The starting design is a 69-residue minibinder that rests two of its helices against a largely helical face of its target, a DUF1987 family protein from a Sphingobacteriaceae bacterium.

Target sequence: MSSETIHIEAQEDTPMVKHEIEGNSNVITIAGVSMPENTLDFYIPLLQQIDQVCSGAKKNKLIFHLEYMNSMSNKQVLKLISSTFKNDPELKVIWKFSNGDELIKMKGEEMRSILDGVDFSIEEAITL

Starting binder sequence: SNLSESVKKSLRELIKYARENKLKDFTEIDNDEEGQEKIEKLAKDAGIDEDELFFALIMYTVDRVEKLV

Here is the predicted structure of the unmutated complex.
Amino acid sequence: MSSETIHIEAQEDTPMVKHEIEGNSNVITIAGVSMPENTLDFYIPLLQQIDQVCSGAKKNKLIFHLEYMNSMSNKQVLKLISSTFKNDPELKVIWKFSNGDELIKMKGEEMRSILDGVDFSIEEAITL
Amino acid sequence: SNLSESVKKSLRELIKYARENKLKDFTEIDNDEEGQEKIEKLAKDAGIDEDELFFALIMYTVDRVEKLV
Repeated sequence: MSSETIHIEAQEDTPMVKHEIEGNSNVITIAGVSMPENTLDFYIPLLQQIDQVCSGAKKNKLIFHLEYMNSMSNKQVLKLISSTFKNDPELKVIWKFSNGDELIKMKGEEMRSILDGVDFSIEEAITL
Repeated sequence: SNLSESVKKSLRELIKYARENKLKDFTEIDNDEEGQEKIEKLAKDAGIDEDELFFALIMYTVDRVEKLV
């Protein structure tokens, strides 16, 4: 169906990114550790890829499950969400935090307060 | 408008920079040093935190911000 997919393997300092199509929705998951040595080298092309994928007619969902995120990555994550929301005002954001990770939970709460009008839920990740 | 003249001037410089770089919004404005310097100057002139200013700007297009000045 789709000729465009995003697939980035996790590295030591950069998250994995996986793009799946579920029904009529693009689902993009960003998970792991984000503290790249060169933040823009990772995030500029990622923003462009997400922007391209999410500018069509499909609905869009962004799922974040970061175990660590430095301050420079924080800015880039907000850029990703803001850009996608401008392309799709029905964007759904799911911010997951691991059990007991109050810092990541608080970062999600901060982002939700900044991103006024975005459908942004904060969820504890379910451990198997 | 209730923006000071120094803020309006800095905002017009930011808009000029964005248009010179063919940007439709401010999402990419921090991708180089000149854009970062424009954001820093505007934040200083407006007396607000630089990150707070940036996050407010990325929700708008250049055309929409231009109507404010």

Binder helix 4 supplies the nonpolar contacts, laying F54, F55, I58 and M59 across target K75, L78, K79, S82, F85 and I114. Helix 2 is more polar: its T27, D30 and N31 converge on target K79, while binder D25, in the preceding loop, forms a salt bridge with target K86. All structures and binding effects described here, however plausible, are predictions and have not been measured. Each step modifies the template, the best binder so far.

## Step 1: D63A

Binder D63, on helix 4, has no stable contact with the target. With alanine there, computed binding goes up, and D63A enters the template. Alanine makes no stable contact either, but the binder shifts: its D30 gains a hydrogen bond to target Q76 and its D51 meets target K75, while its T27 loses hydrogen bonds to target K79 and K86. The benefit appears to be indirect.

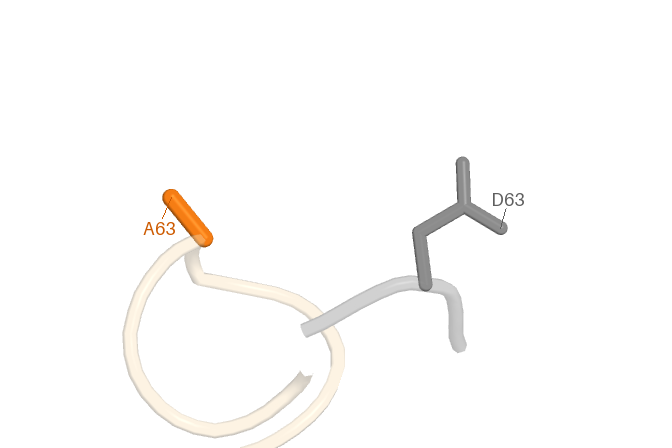
D63A, with the old binder laid onto the new pose, the old side chain gray and the new one orange; target residues, blue elsewhere, are too distant to be drawn. The close-ups each come from a single predicted structure, whose polar contacts are dashed; a bond that most other predictions lack is treated as absent in the text.

## Step 2: D25S, F55Y, I58Q, V62Y

Binder D25 pairs with target K86, while F55, I58 and V62 cover a patch that includes target L78, F85, I114 and L115. Computed binding goes down sharply. The variant cannot be placed reliably on the target. Removing a salt bridge and adding polar groups to a nonpolar patch may both contribute.

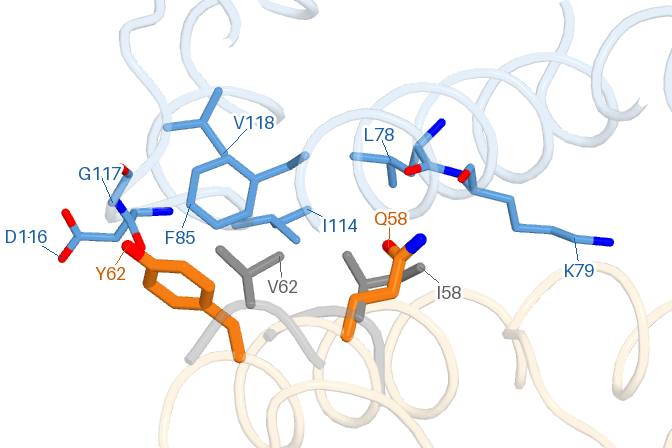
V62Y and I58Q, laid onto the earlier pose, near target L78, K79, F85 and I114.

## Step 3: D30L, F54Q, F55V, I58V

Binder D30 bonds to target Q76 and K79, F54 lies against target K75 and K79, and F55 and I58 share target L78 and I114. These replacements send computed binding far down, leaving no dependable binding mode. The loss of both a charge partner and nonpolar bulk is a likely cause, though the effects cannot be separated.

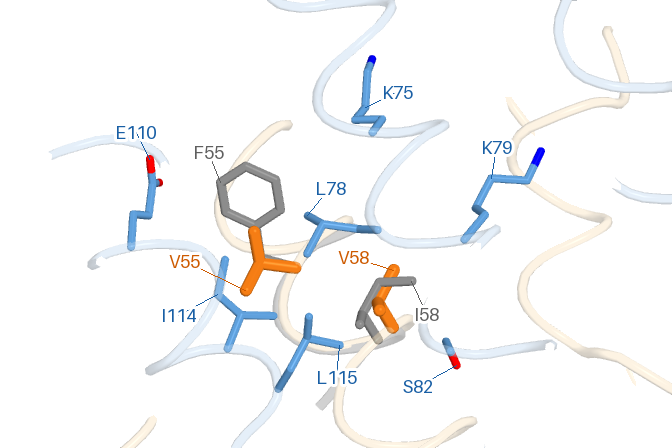
F55V and I58V, laid onto the earlier pose, near target L78, K79, S82 and I114.

## Step 4: T27I

In the template, T27 of helix 2 only grazes target K79 and S82. Computed binding goes down with isoleucine. The new side chain rests on target K79, but binder I58 loses that lysine and binder D51 loses its packing against target K75. The added bulk may unsettle helix 4.

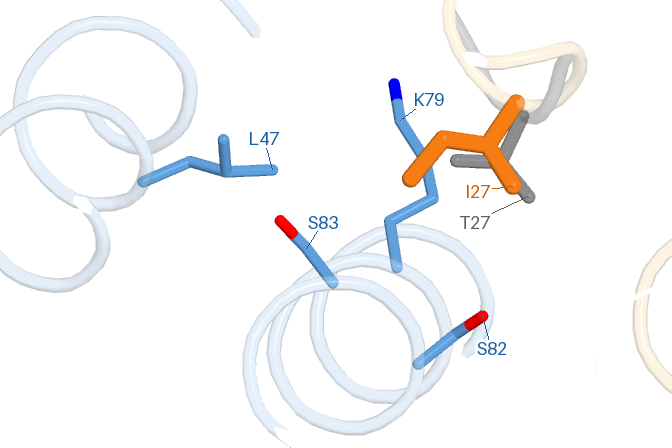
T27I beside target L47, K79, S82 and S83.

## Step 5: I58F

Binder I58 sits in the middle of the interface, among target L78, K79, S82 and I114. Phenylalanine brings computed binding down steeply, and the binder's position becomes uncertain. Because both side chains are hydrophobic, the problem is probably shape: a broad, rigid ring may not fit the space that isoleucine fills.

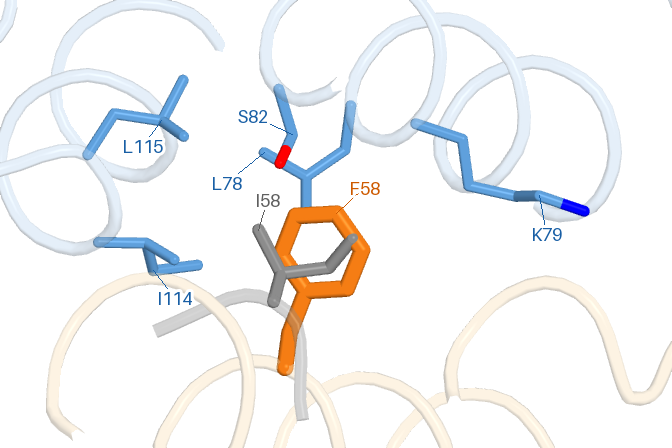
I58F among target L78, K79, S82, I114 and L115.

## Step 6: I58Y

The same isoleucine, lying between target L78, K79, S82 and I114, becomes tyrosine. Computed binding again goes far down, with no reliable placement. A hydroxyl that could in principle bond to target S82 does not rescue the ring, which supports a steric explanation.

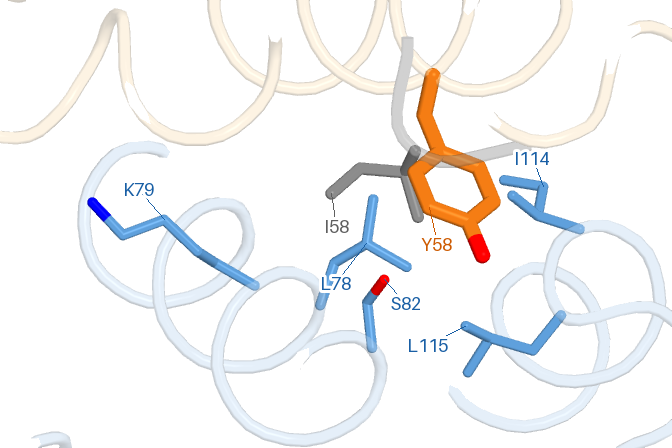
I58Y among target L78, K79, S82, I114 and L115.

## Step 7: I15V, T27N, N31D, F55N

Binder I15, on helix 1, has no regular target partner, and T27 makes only glancing contact. Binder N31 touches target I44 and hydrogen-bonds to K79, while binder F55 covers target L78 and I114. Computed binding goes down. In a shifted pose, binder D31 forms a salt bridge and N27 a backbone hydrogen bond with target K79, but D31 does not touch target I44, N55 retains only target I114, and binder D30 releases target Q76. The new polar bonds seem not to repay these losses.

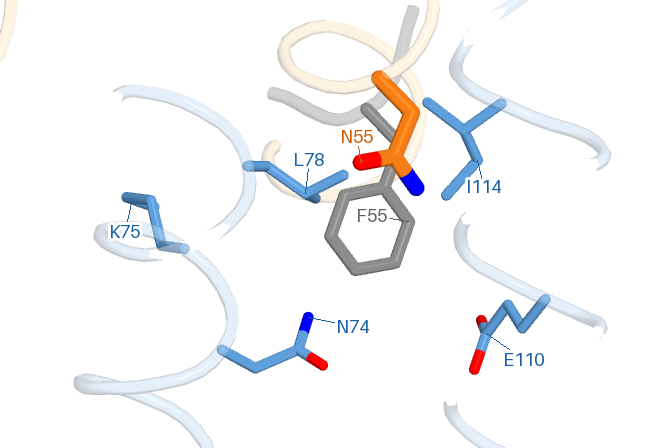
F55N near target K75, L78, E110 and I114.

## Step 8: S10A

Binder S10 lies on helix 1, with no persistent target contact. Computed binding goes up, and the template now carries S10A and D63A. Contacts do not explain the gain, since alanine also stays clear of the target. Its stronger helical preference may steady the binder's fold.

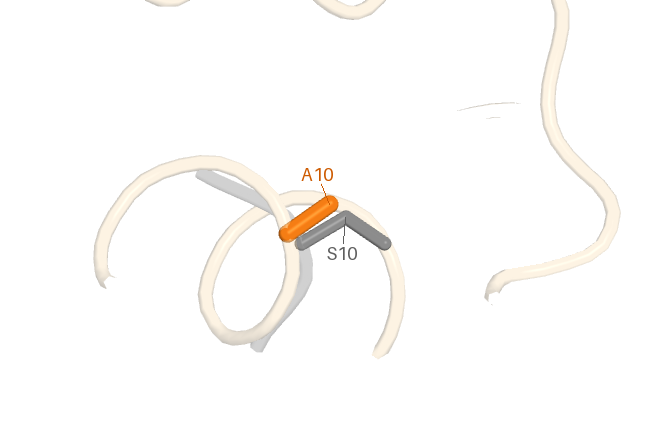
S10A, with no target residue near enough to be drawn.

## Step 9: V62I

Binder V62, on helix 4, rests against target F85 and L115. With isoleucine, computed binding is essentially unchanged, so the template keeps valine. I62 preserves those contacts and also reaches target S82. The site appears to have room for an extra carbon without rewarding it.

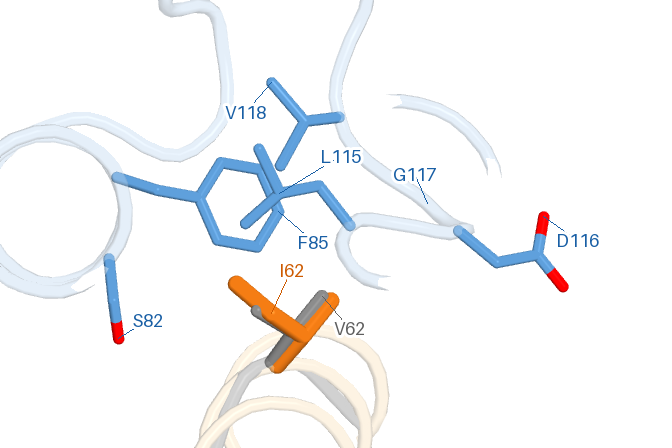
V62I beside target S82, F85, L115 and V118.

## Step 10: E28V, D51N, V62F, E66D

Binder D51 forms a salt bridge with target K75, and V62 contacts target F85 and L115. Binder E28 brushes target L47 and K79, and E66 skims target F85, D116 and G117. Computed binding goes down by a wide margin, and no trustworthy complex emerges. Crowding by the ring at position 62 and the loss of charge at position 51 are both plausible causes.

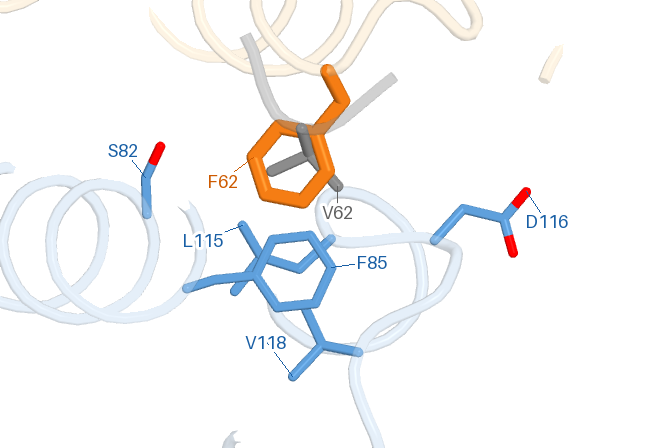
V62F beside target S82, F85, L115 and V118.

## Step 11: N31K

Binder N31, on helix 2, leans on target I44 and hydrogen-bonds to target K79. With lysine, computed binding goes down sharply and the binder finds no settled position. Lysine cannot accept a hydrogen bond from target K79, and its long, positively charged side chain probably repels that residue.

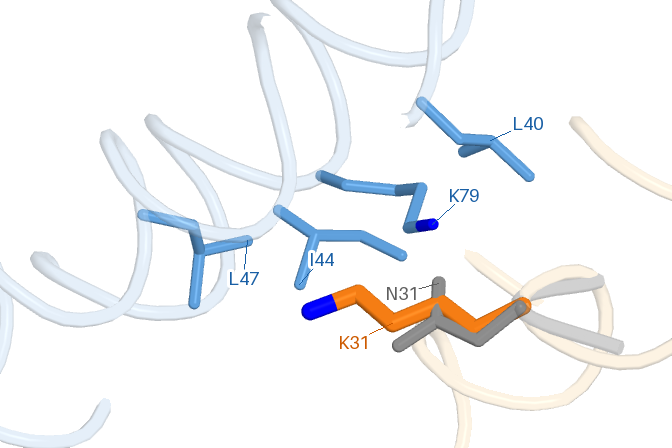
N31K, laid onto the earlier pose, near target L40, I44, L47 and K79.

## Step 12: F55E

The ring of binder F55 covers target L78 and I114. Glutamate takes computed binding far down. E55 still touches target I114 but not L78, and binder D30 loses its hydrogen bond to target Q76. Asparagine sheds the same L78 contact in step 7 with a milder overall result, so charge is the likelier problem: a carboxylate is poorly suited to a nonpolar surface close to target E110.

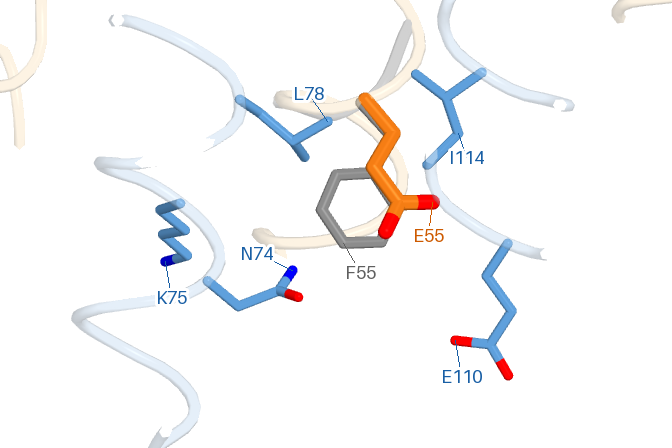
F55E near target K75, L78, E110 and I114.

## Step 13: D51W, F54Y, M59W, V62R

Along binder helix 4, D51 pairs with target K75, F54 lies on target K75 and K79, M59 touches target I114, and V62 meets target F85 and L115. Computed binding goes down heavily, without a credible docked arrangement. Every replacement is larger than the original, so the helix may no longer seat properly. The set also removes a salt bridge and puts a charge at a hydrophobic site.

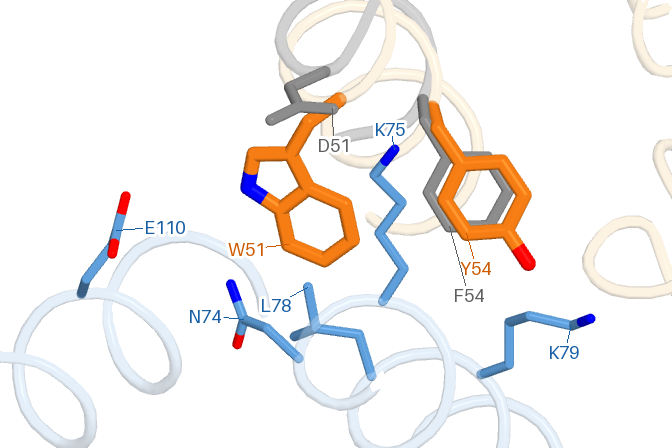
D51W and F54Y, laid onto the earlier pose, near target K75, L78, K79 and E110.

## Step 14: K24R, D30P, I58A, V65K

Binder K24, in the loop, has a backbone hydrogen bond with target K86, and D30 engages target Q76 and K79. Binder I58 fills the central site by target L78 and S82, and V65 touches target F85, K86 and P89. Computed binding goes far down, and the new contacts cannot be assigned. Proline may distort helix 2, alanine may leave a cavity, and lysine at position 65 may repel target K86.

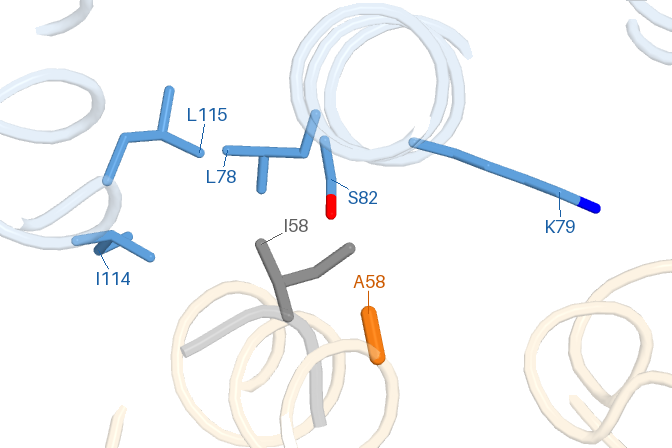
I58A among target L78, K79, S82, I114 and L115.

## Step 15: T27A, E28K, D30S, M59Q

Binder T27 and E28 lightly touch target K79, whereas D30 forms a salt bridge with it and a hydrogen bond with target Q76. Binder M59 contacts target I114. Computed binding goes down steeply. Although binder K28 now rests on target L47 and pairs with the target's own D51, S30 keeps only a hydrogen bond to target K79, and binder F54 and I58 both lose that lysine. A new peripheral salt bridge apparently cannot offset the disruption around it.

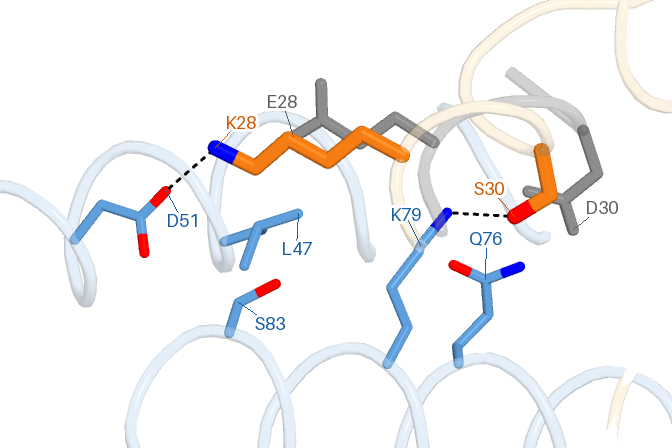
D30S and E28K near target L47, D51, Q76 and K79.

## Step 16: F26V, F55N, V62I, E66R

Binder F26, on helix 2, has no lasting target contact. On helix 4, F55 covers target L78 and I114, V62 meets target F85 and L115, and E66 just reaches target F85, D116 and G117. Computed binding goes up, and all four replacements enter the template.

Binder I62 adds target S82 and V118, and R66 settles against target F85 and G117. Binder N55 keeps only target I114, V26 stays off the interface, and I58 loses target K79. Arginine may suit this site because it can lie along an aromatic ring and replaces a negative charge near target D116. No single replacement can be credited, however: V62I alone is neutral in step 9, and the others are never tested singly.

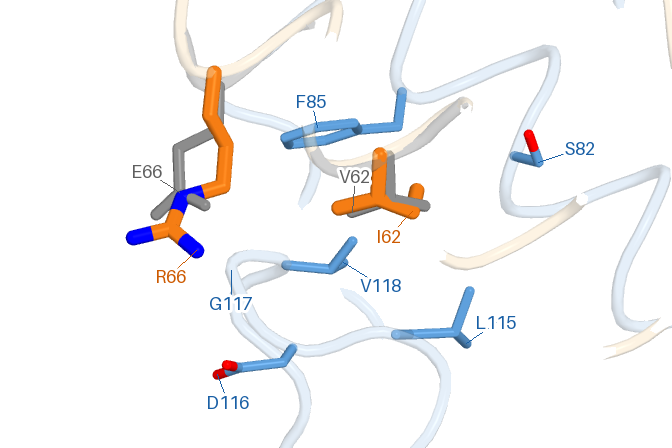
V62I and E66R beside target S82, F85, L115, D116, G117 and V118.

## The resulting design

The best design comes from step 16 and carries S10A, F26V, F55N, V62I, D63A and E66R. Its computed binding is far above that of the start, and its interface is predicted with confidence.

Final binder sequence: SNLSESVKKALRELIKYARENKLKDVTEIDNDEEGQEKIEKLAKDAGIDEDELFNALIMYTIARVRKLV

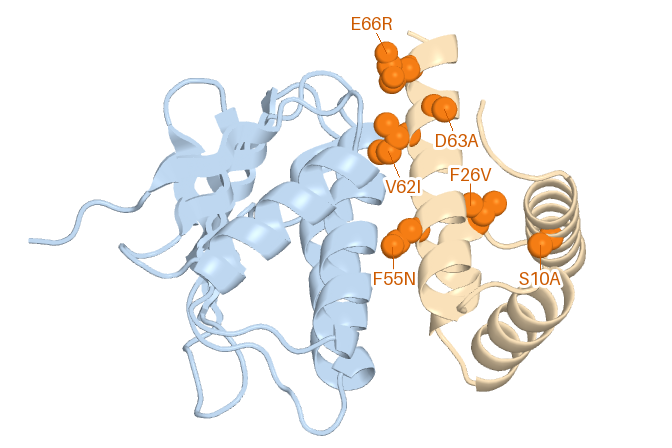
The whole final complex, with the target pale blue, the binder pale orange and side chains that differ from the start as orange spheres.

The predictions favor a binder that combines close nonpolar packing with polar partners for the target's lysines. On helix 4, this means isoleucine at position 58 against target L78, S82 and I114, and valine or isoleucine at 62 against target F85 and L115. Binder F54, M59 and V65 extend this surface, though none is tested alone. Position 55 accommodates phenylalanine or, in the final combination, asparagine, and that combination also places arginine at 66 over target F85.

Around this core, binder D30 and N31 hold target K79, binder E50 and D51 pair with target K75, and binder D25 pairs with target K86, so acidic or hydrogen-bond-accepting side chains appear to suit these positions. Away from the contacts, alanine is favored at binder positions 10 and 63. The predictions disfavor aromatic rings at 58, glutamate at 55, lysine at 31 and isoleucine at 27. Combinations that remove D30 or put a large side chain at 62 also fare poorly, and extra contacts alone do not ensure better computed binding.